The target was a TfoX-like protein from Solirubrobacter: MAYDERVAERVRELIAVRPDVVEKRMFGGLGWMLRGNMAVGAMSTGGLLVRVEPEEVEALIREPHVGTFGREGSKPMKGFVVVEPDGLSEAEFADWVDRGCDRALSLPAK

The starting binder was a nanobody: QVQLVESGGGLVQPGGSLRLSCAASGFPVSSRVISWVRQAPGEGFEWVSSIFTDGSTDDGDSAKGRFTTSRDDAKNTLYLQMSNLQPEDTGVYYCATDVKTSKFDVRLSWGQGTQVTVSS

Here is the predicted structure of the unmutated complex.
């Protein structure tokens, strides 16, 4: 209800093999944390929030079904993109989840 | 444009009650999931509760049994009724929603917040 339940279930299936994942509700959505860093999130608007390298955002938003994330009225937040899952194959969705997880694991633990 | 304005905060003694308001403009409050979040001094944001488009609610651990989120669609306003307040509830309270600003772009919209101080 606070997030797209089908998107969340797809993430859970993919992320189940990873140790020490913490699922956390926030902002009416659902986030998956690795070592205290958000890797991916299921947003209430139906999108998949994905943590990425800040320098990658400009290139990634040129891809189909990828958009920016941030606070309204501000420049887009570096380090995150939103991916519309309806335009993705199962393999593409899995790749986005893995990208977010790998990026979160590359950060210092919190 | 999407705007959210919080009000109703103040100074209250432990055990007291407050009712916060979140006046929305630019969208019907019934058309989106809207959440209450809070931030204590020097800390990160904590999710308090959410109200869904169908009017159902979901509460964070800090809110269960003490806070009630409700919505008045005619006034386009969200409420947080807080009871049995404790010093740990001190902070700035915001209402927030996700908005699509294009087919793919998503933004968080917050108000300026309203201060709640619980002190003996």
């Amino acid at each position: 209800m606070a997030y797209d339940e089908r998107v969340a279930e797809r993430v859970r299936e993919l992320i189940a093999v990873r140790p020490d994942v913490v699922e956390k509700r926030m902002f009416g959505g659902l986030g998956w944390m690795l070592r205290g860093n958000m890797a991916v999130g299921a947003m209430s608007t139906g999108g998949l929030l994905v943590r990425v390298e800040p320098e990658e955002v400009e290139a990634l938003i040129r891809e189909p079904h990828v958009g920016t994330f941030g606070r309204e009225g501000s420049k887009p937040m570096k380090g995150f993109v939103v991916v519309e899952p309806d335009g993705l194959s199962e393999a593409e969705f899995a790749d986005w989840v893995d990208r977010g997880c790998d990026r979160a694991l590359s950060l210092p633990a919190k | 444009q999407v705007q959210l304005v919080e009000s109703g905060g103040g100074l209250v003694q432990p055990g007291g009650s407050l009712r916060l308001s979140c006046a929305a403009s630019g969208f019907p409050v019934s058309s989106r999931v809207i959440s209450w979040v809070r931030q204590a001094p020097g800390e990160g944001f904590e999710w308090v509760s959410s109200i869904f488009t169908d009017g159902s609610t979901d509460d964070g651990d800090s809110a269960k049994g003490r806070f009630t989120t409700s919505r008045d669609d005619a006034k386009n306003t969200l409420y947080l009724q807080m009871s049995n307040l404790q010093p740990e509830d001190t902070g700035v309270y915001y209402c927030a929603t996700d908005v699509k600003t294009s087919k793919f772009d998503v933004r968080l919209s917050w108000g300026q917040g309203t201060q709640v101080t619980v002190s003996s």

Residues are numbered sequentially along each chain, without an antibody scheme. The binder's CDR3 ran along target residues Thr68 to Glu72, pairing backbone with backbone, and also reached Ser44, Thr45, His65 and Glu84. Its framework covered target Phe27, while CDR2 met target Met1, Ala2 and Arg25. All structures and binding changes here were computed, not measured.

Round 1 introduced S50P in CDR2, where serine grazed target Gly28. Against the starting design, the variant lost on predicted affinity. It could not be placed reliably on the target; proline, which restricts the backbone and lacks an amide hydrogen, may have distorted the strand.

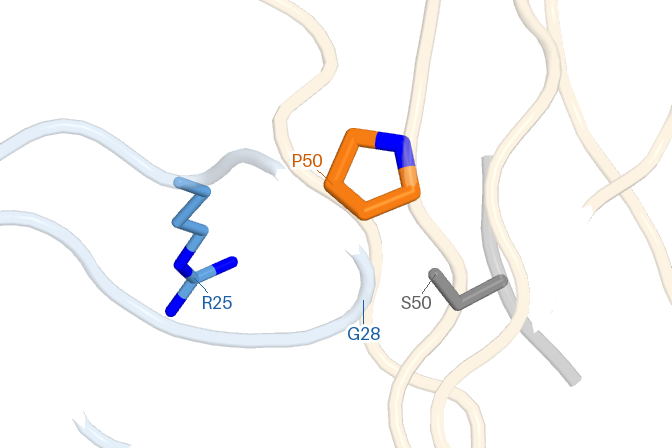
S50P near target Arg25 and Gly28, with the old side chain gray, the new one orange and target residues blue. Each close-up shows one of several predicted models, with close polar atoms joined by dashes; the text goes by what most predictions agree on, which may be fewer bonds.

Round 2 tried D105E in CDR3, where aspartate hydrogen-bonded to the side chain and backbone of target Thr68. The mutation destabilized the modelled complex. No dependable pose emerged, but those bonds plausibly required the shorter reach of aspartate.

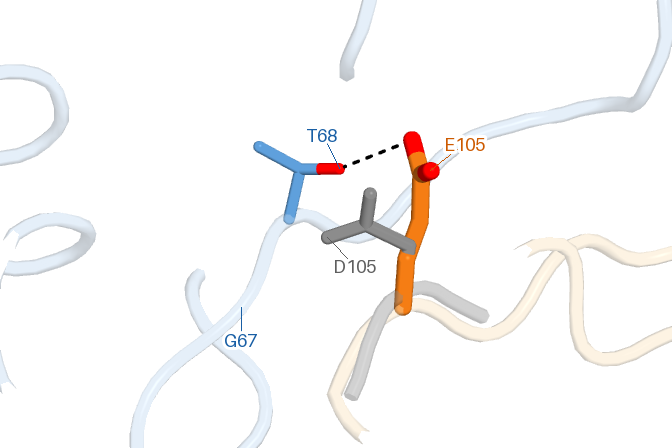
D105E beside target Gly67 and Thr68.

Round 3 combined D54N/R107K. Asp54 in CDR2 had no steady partner, whereas Arg107 in CDR3 hydrogen-bonded to target Thr68 and lay against Gly70, Arg71 and Glu72. With both mutations, affinity was predicted to fall. The new contacts were uncertain. Losing arginine's branched hydrogen-bonding group seemed the likelier cause, although neither mutation was tested alone.

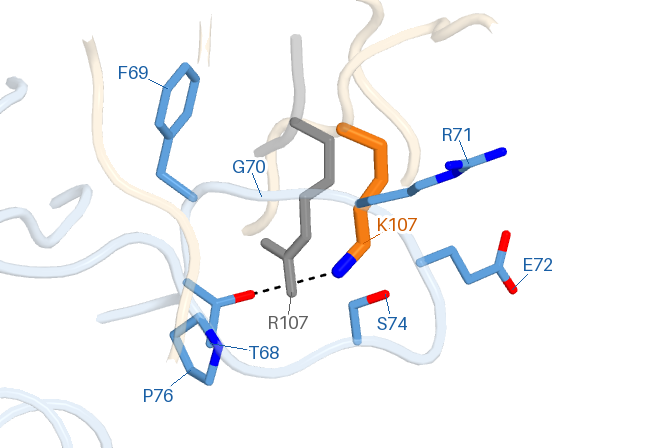
R107K along target Thr68 to Glu72.

Round 4, D54Y/R107K, put an aromatic ring at the same unengaged position and again replaced the arginine bonded to target Thr68. This variant also trailed the starting design in predicted affinity, and its placement was unclear. The shared lysine was the natural suspect, though a need for binder Asp54 could not be excluded.

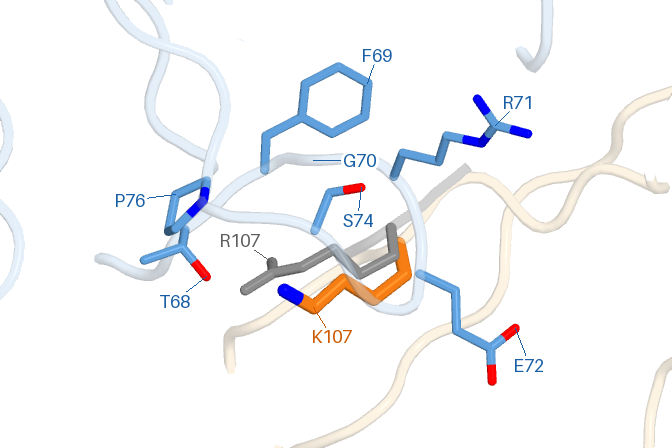
R107K, from D54Y/R107K, near target Thr68 to Glu72.

Round 5 made D98S in CDR3, replacing an aspartate hydrogen-bonded to target Ser44. The change stabilized the predicted complex, and the variant became the current lead. Serine kept that bond, while binder Ala96 gained contact with target Phe27, binder Val106 met target Thr45, and binder Trp110 formed a backbone hydrogen bond to target Arg71. Aspartate may have held its charge in an awkward spot, and serine perhaps let its neighbors settle.

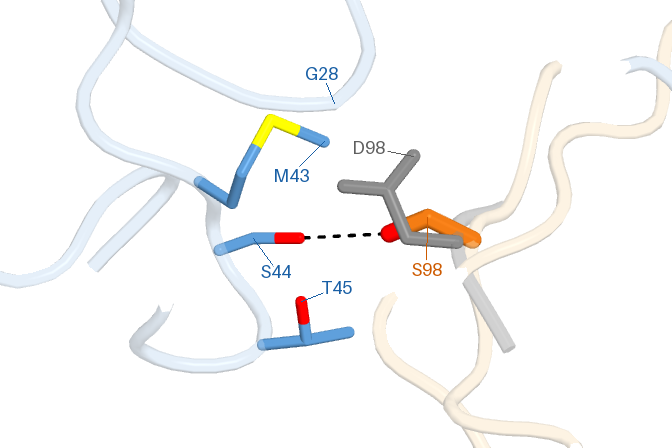
D98S beside target Met43, Ser44 and Thr45.

Round 6 tested F104K in CDR3, where the ring rested on target His65, Val66 and Glu84. Affinity was predicted to hold about steady, and the mutation was not kept. Lysine hydrogen-bonded to the backbone of target Ile61, Glu63 and Val66 and lay against Val66 and Gly67, while binder Phe52 lost contact with target Ala2. The polar bonds apparently offset the lost packing.

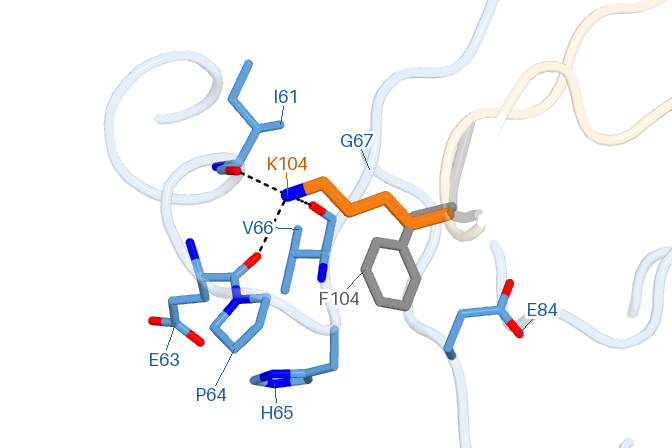
F104K among target Ile61, Glu63 to Gly67 and Glu84.

Round 7 introduced L108R. This CDR3 leucine touched target Phe27 and Phe69, and its backbone paired with target Gly70 and Glu72. Against the current lead, the variant lost heavily on predicted affinity. It had no trustworthy pose, but a charge would probably be costly to bury beside those aromatic rings.

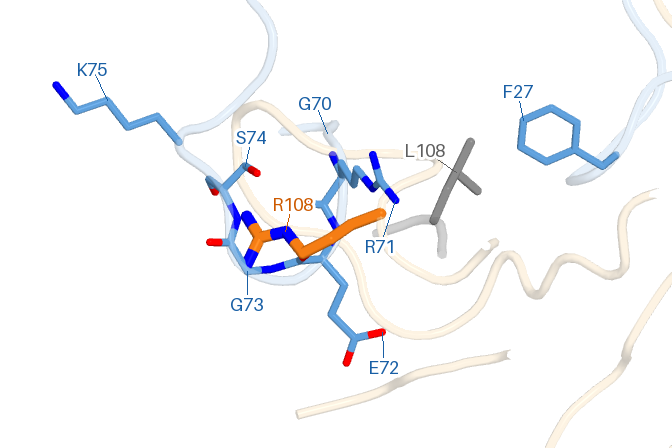
L108R, overlaid on the earlier design's pose, near target Phe27 and Gly70 to Lys75.

Round 8 applied D105K to the aspartate bonded to target Thr68. The mutation strongly destabilized the modelled complex, leaving its geometry unresolved. A lysine side chain cannot accept hydrogen bonds as a carboxylate does; together with D105E, this suggested that both length and chemistry mattered.

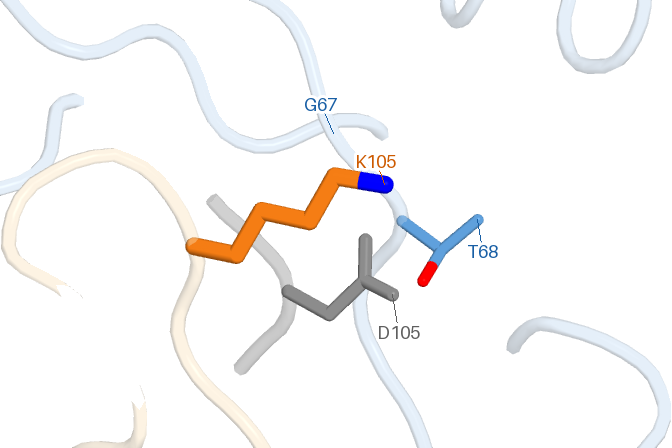
D105K beside target Gly67 and Thr68.

Round 9 paired A96I/V106F in CDR3. Ala96 touched target Phe27; Val106 sat against target Thr45, Phe69 and Val82, its backbone bonded to Thr68 and Gly70. With this pair, affinity was predicted to fall sharply. No reliable structure resulted. Phenylalanine may have overfilled the valine's niche and disturbed the backbone pairing, but the branched isoleucine could also have contributed.

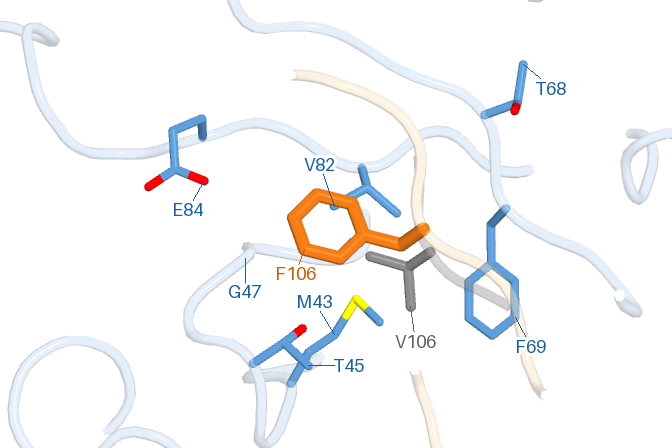
V106F among target Met43, Thr45, Phe69 and Val82.

Round 10 made A96L/S98E, changing the residues that touched target Phe27 and Ser44, respectively. The variant won on predicted affinity and became the current lead. Leu96 still met Phe27, while Glu98 lay along target Met43 to Thr45 and hydrogen-bonded to the backbones and side chains of Ser44 and Thr45. Binder Val33 also reached target Ser44, although the contacts that binder Val106 and Trp110 had gained in round 5 disappeared. Glutamate probably carried its carboxylate to donors that aspartate could not reach, but this round did not separate the two mutations.

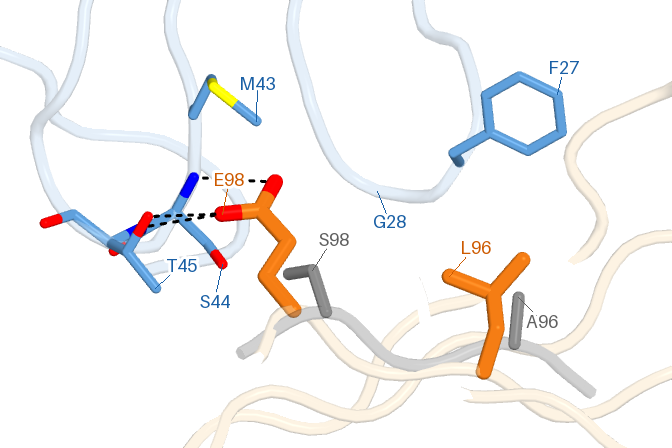
A96L/S98E near target Phe27, Gly28 and Met43 to Thr45.

Round 11 tried K103R at a CDR3 position with no lasting target contact. The modelled complex was about as stable as before, so lysine stayed. Arginine only brushed target His65, and binder Asp58 added packing against target Arg25. Position 103 was probably too peripheral for so conservative a change to matter.

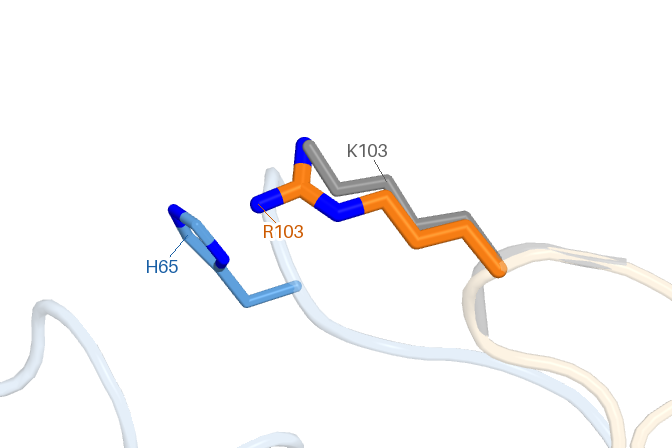
K103R near target His65.

Round 12 combined F52W/F104L. Phe52 in CDR2 lay on target Met1 and Ala2, and Phe104 on target His65, Val66 and Glu84. Carrying both, the binder was expected to lose affinity. The new residues kept those partners, and tryptophan added a hydrogen bond to the Met1 backbone, so the contacts did not explain the loss or identify the mutation responsible.

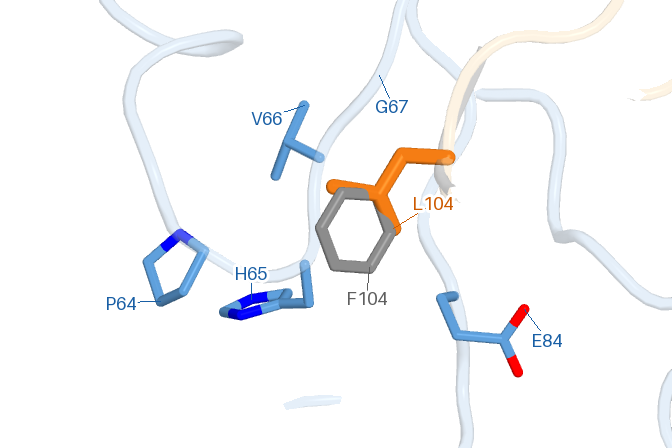
F104L beside target His65, Val66 and Glu84.

Round 13 made F52L alone, again replacing the ring on target Met1 and Ala2. The variant won by a wide margin on predicted affinity and became the current lead. Leucine retained both partners, and binder Asp58 now touched Met1 and hydrogen-bonded to the Ala2 backbone, although binder Lys100 left target Thr45. The smaller hydrophobic side chain probably let the target's N-terminus settle closer to CDR2.

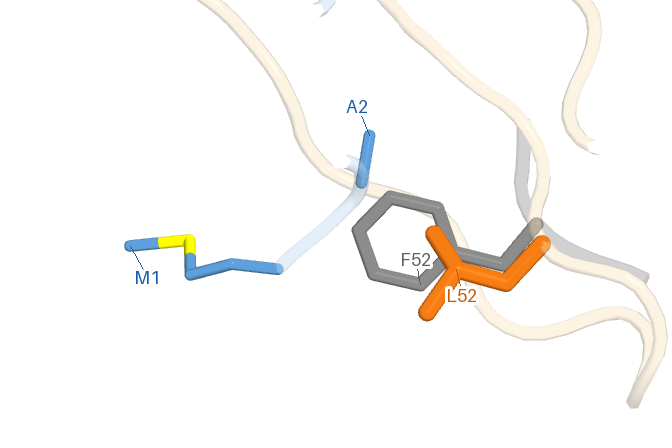
F52L against target Met1 and Ala2.

Round 14 tested E98A, removing the carboxylate bonded to target Ser44 and Thr45. This greatly destabilized the predicted complex. Alanine scarcely reached either residue; binder Asp58 lost its bond to target Ala2, and binder Trp110 left target Phe27. New packing by binder Lys100 and Val106 evidently did not compensate. The result supported a major role for the hydrogen bonds of Glu98, while leaving the value of Leu96 unknown.

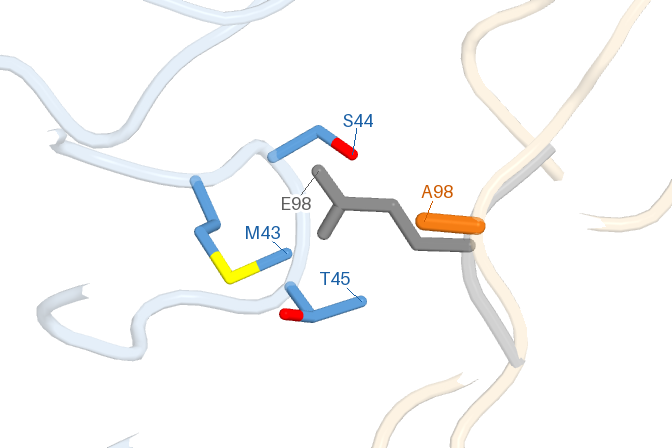
E98A beside target Met43, Ser44 and Thr45.

Round 15 introduced S50I, where serine lightly touched target Ala2 and Gly28. With isoleucine, computed affinity fell steeply. The new side chain pressed against target Arg25 and Gly28, and binder Lys100 regained target Thr45. However, binder Leu52 and Asp58 both lost target Met1, and Asp58 lost its bond to Ala2. The added bulk seemed to buy local packing by displacing the target's N-terminus.

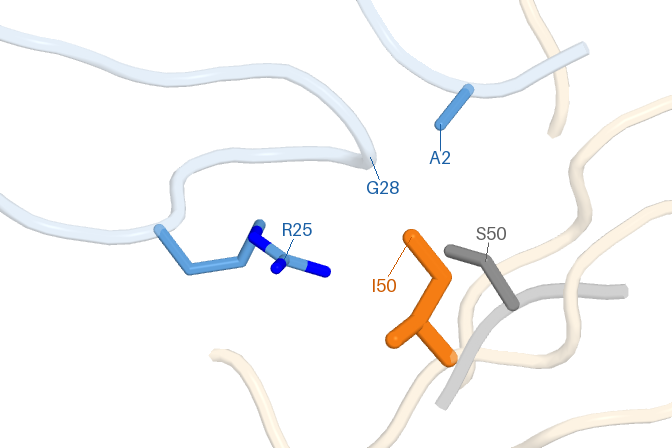
S50I among target Ala2, Arg25 and Gly28.

Round 16 made R107G, removing the side chain that bonded to target Thr68 and lay along Gly70 to Glu72. Against the current lead, the variant lost on predicted affinity. Glycine only skimmed Gly70 and Glu72. Binder Ser109 and Trp110 lost packing against target Glu72 and Phe27, respectively, though binder Lys100 regained target Thr45. Lost contacts and a more flexible backbone probably loosened this stretch of CDR3.

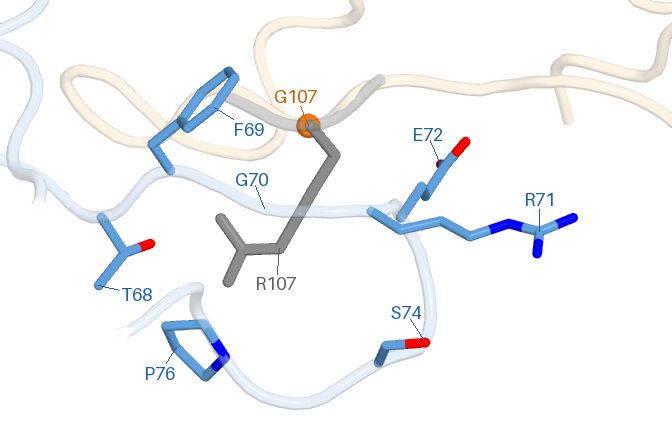
R107G along target Thr68 to Glu72.

The best design was the lead from round 13, which carried F52L/A96L/D98E relative to the start and was predicted to bind far better: QVQLVESGGGLVQPGGSLRLSCAASGFPVSSRVISWVRQAPGEGFEWVSSILTDGSTDDGDSAKGRFTTSRDDAKNTLYLQMSNLQPEDTGVYYCLTEVKTSKFDVRLSWGQGTQVTVSS

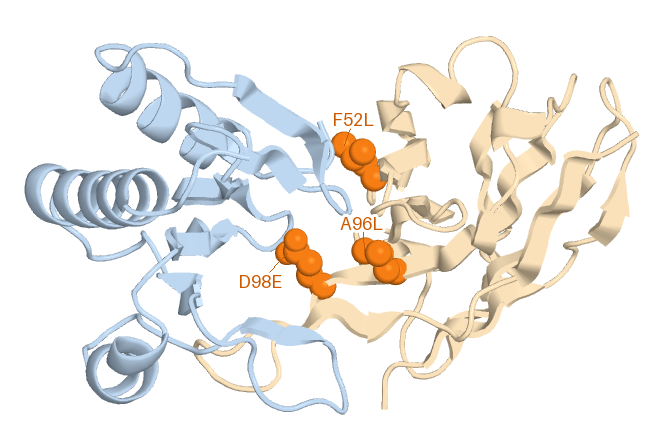
The final complex, with the target pale blue, the binder pale orange and the side chains changed by F52L/A96L/D98E as orange spheres.

Taken together, the predictions favored a binder whose CDR3 paired its backbone with target Thr68, Gly70 and Glu72. Along that stretch, they preferred binder Asp105 and Arg107 for hydrogen bonds to target Thr68, a compact Val106 against target Met43 and Val82, and a nonpolar Leu108 against target Phe27 and Phe69. Binder Val37, Phe45, Leu96 and Trp110 completed the hydrophobic cover of Phe27. Binder position 98 did best with glutamate, long enough to engage target Ser44 and Thr45. In CDR2, the favored arrangement was leucine at 52 and a small serine at 50, with Asp58 reaching the target's N-terminus and forming a salt bridge to target Arg25.

Binder positions 103 and 104 tolerated arginine and lysine, respectively, without predicted gain. The predictions disfavored proline or bulk at 50, alanine at 98, a longer or positive side chain at 105, glycine at 107 and arginine at 108. Phenylalanine at 106 and lysine at 107 were also suspect, although each was tried only alongside another mutation.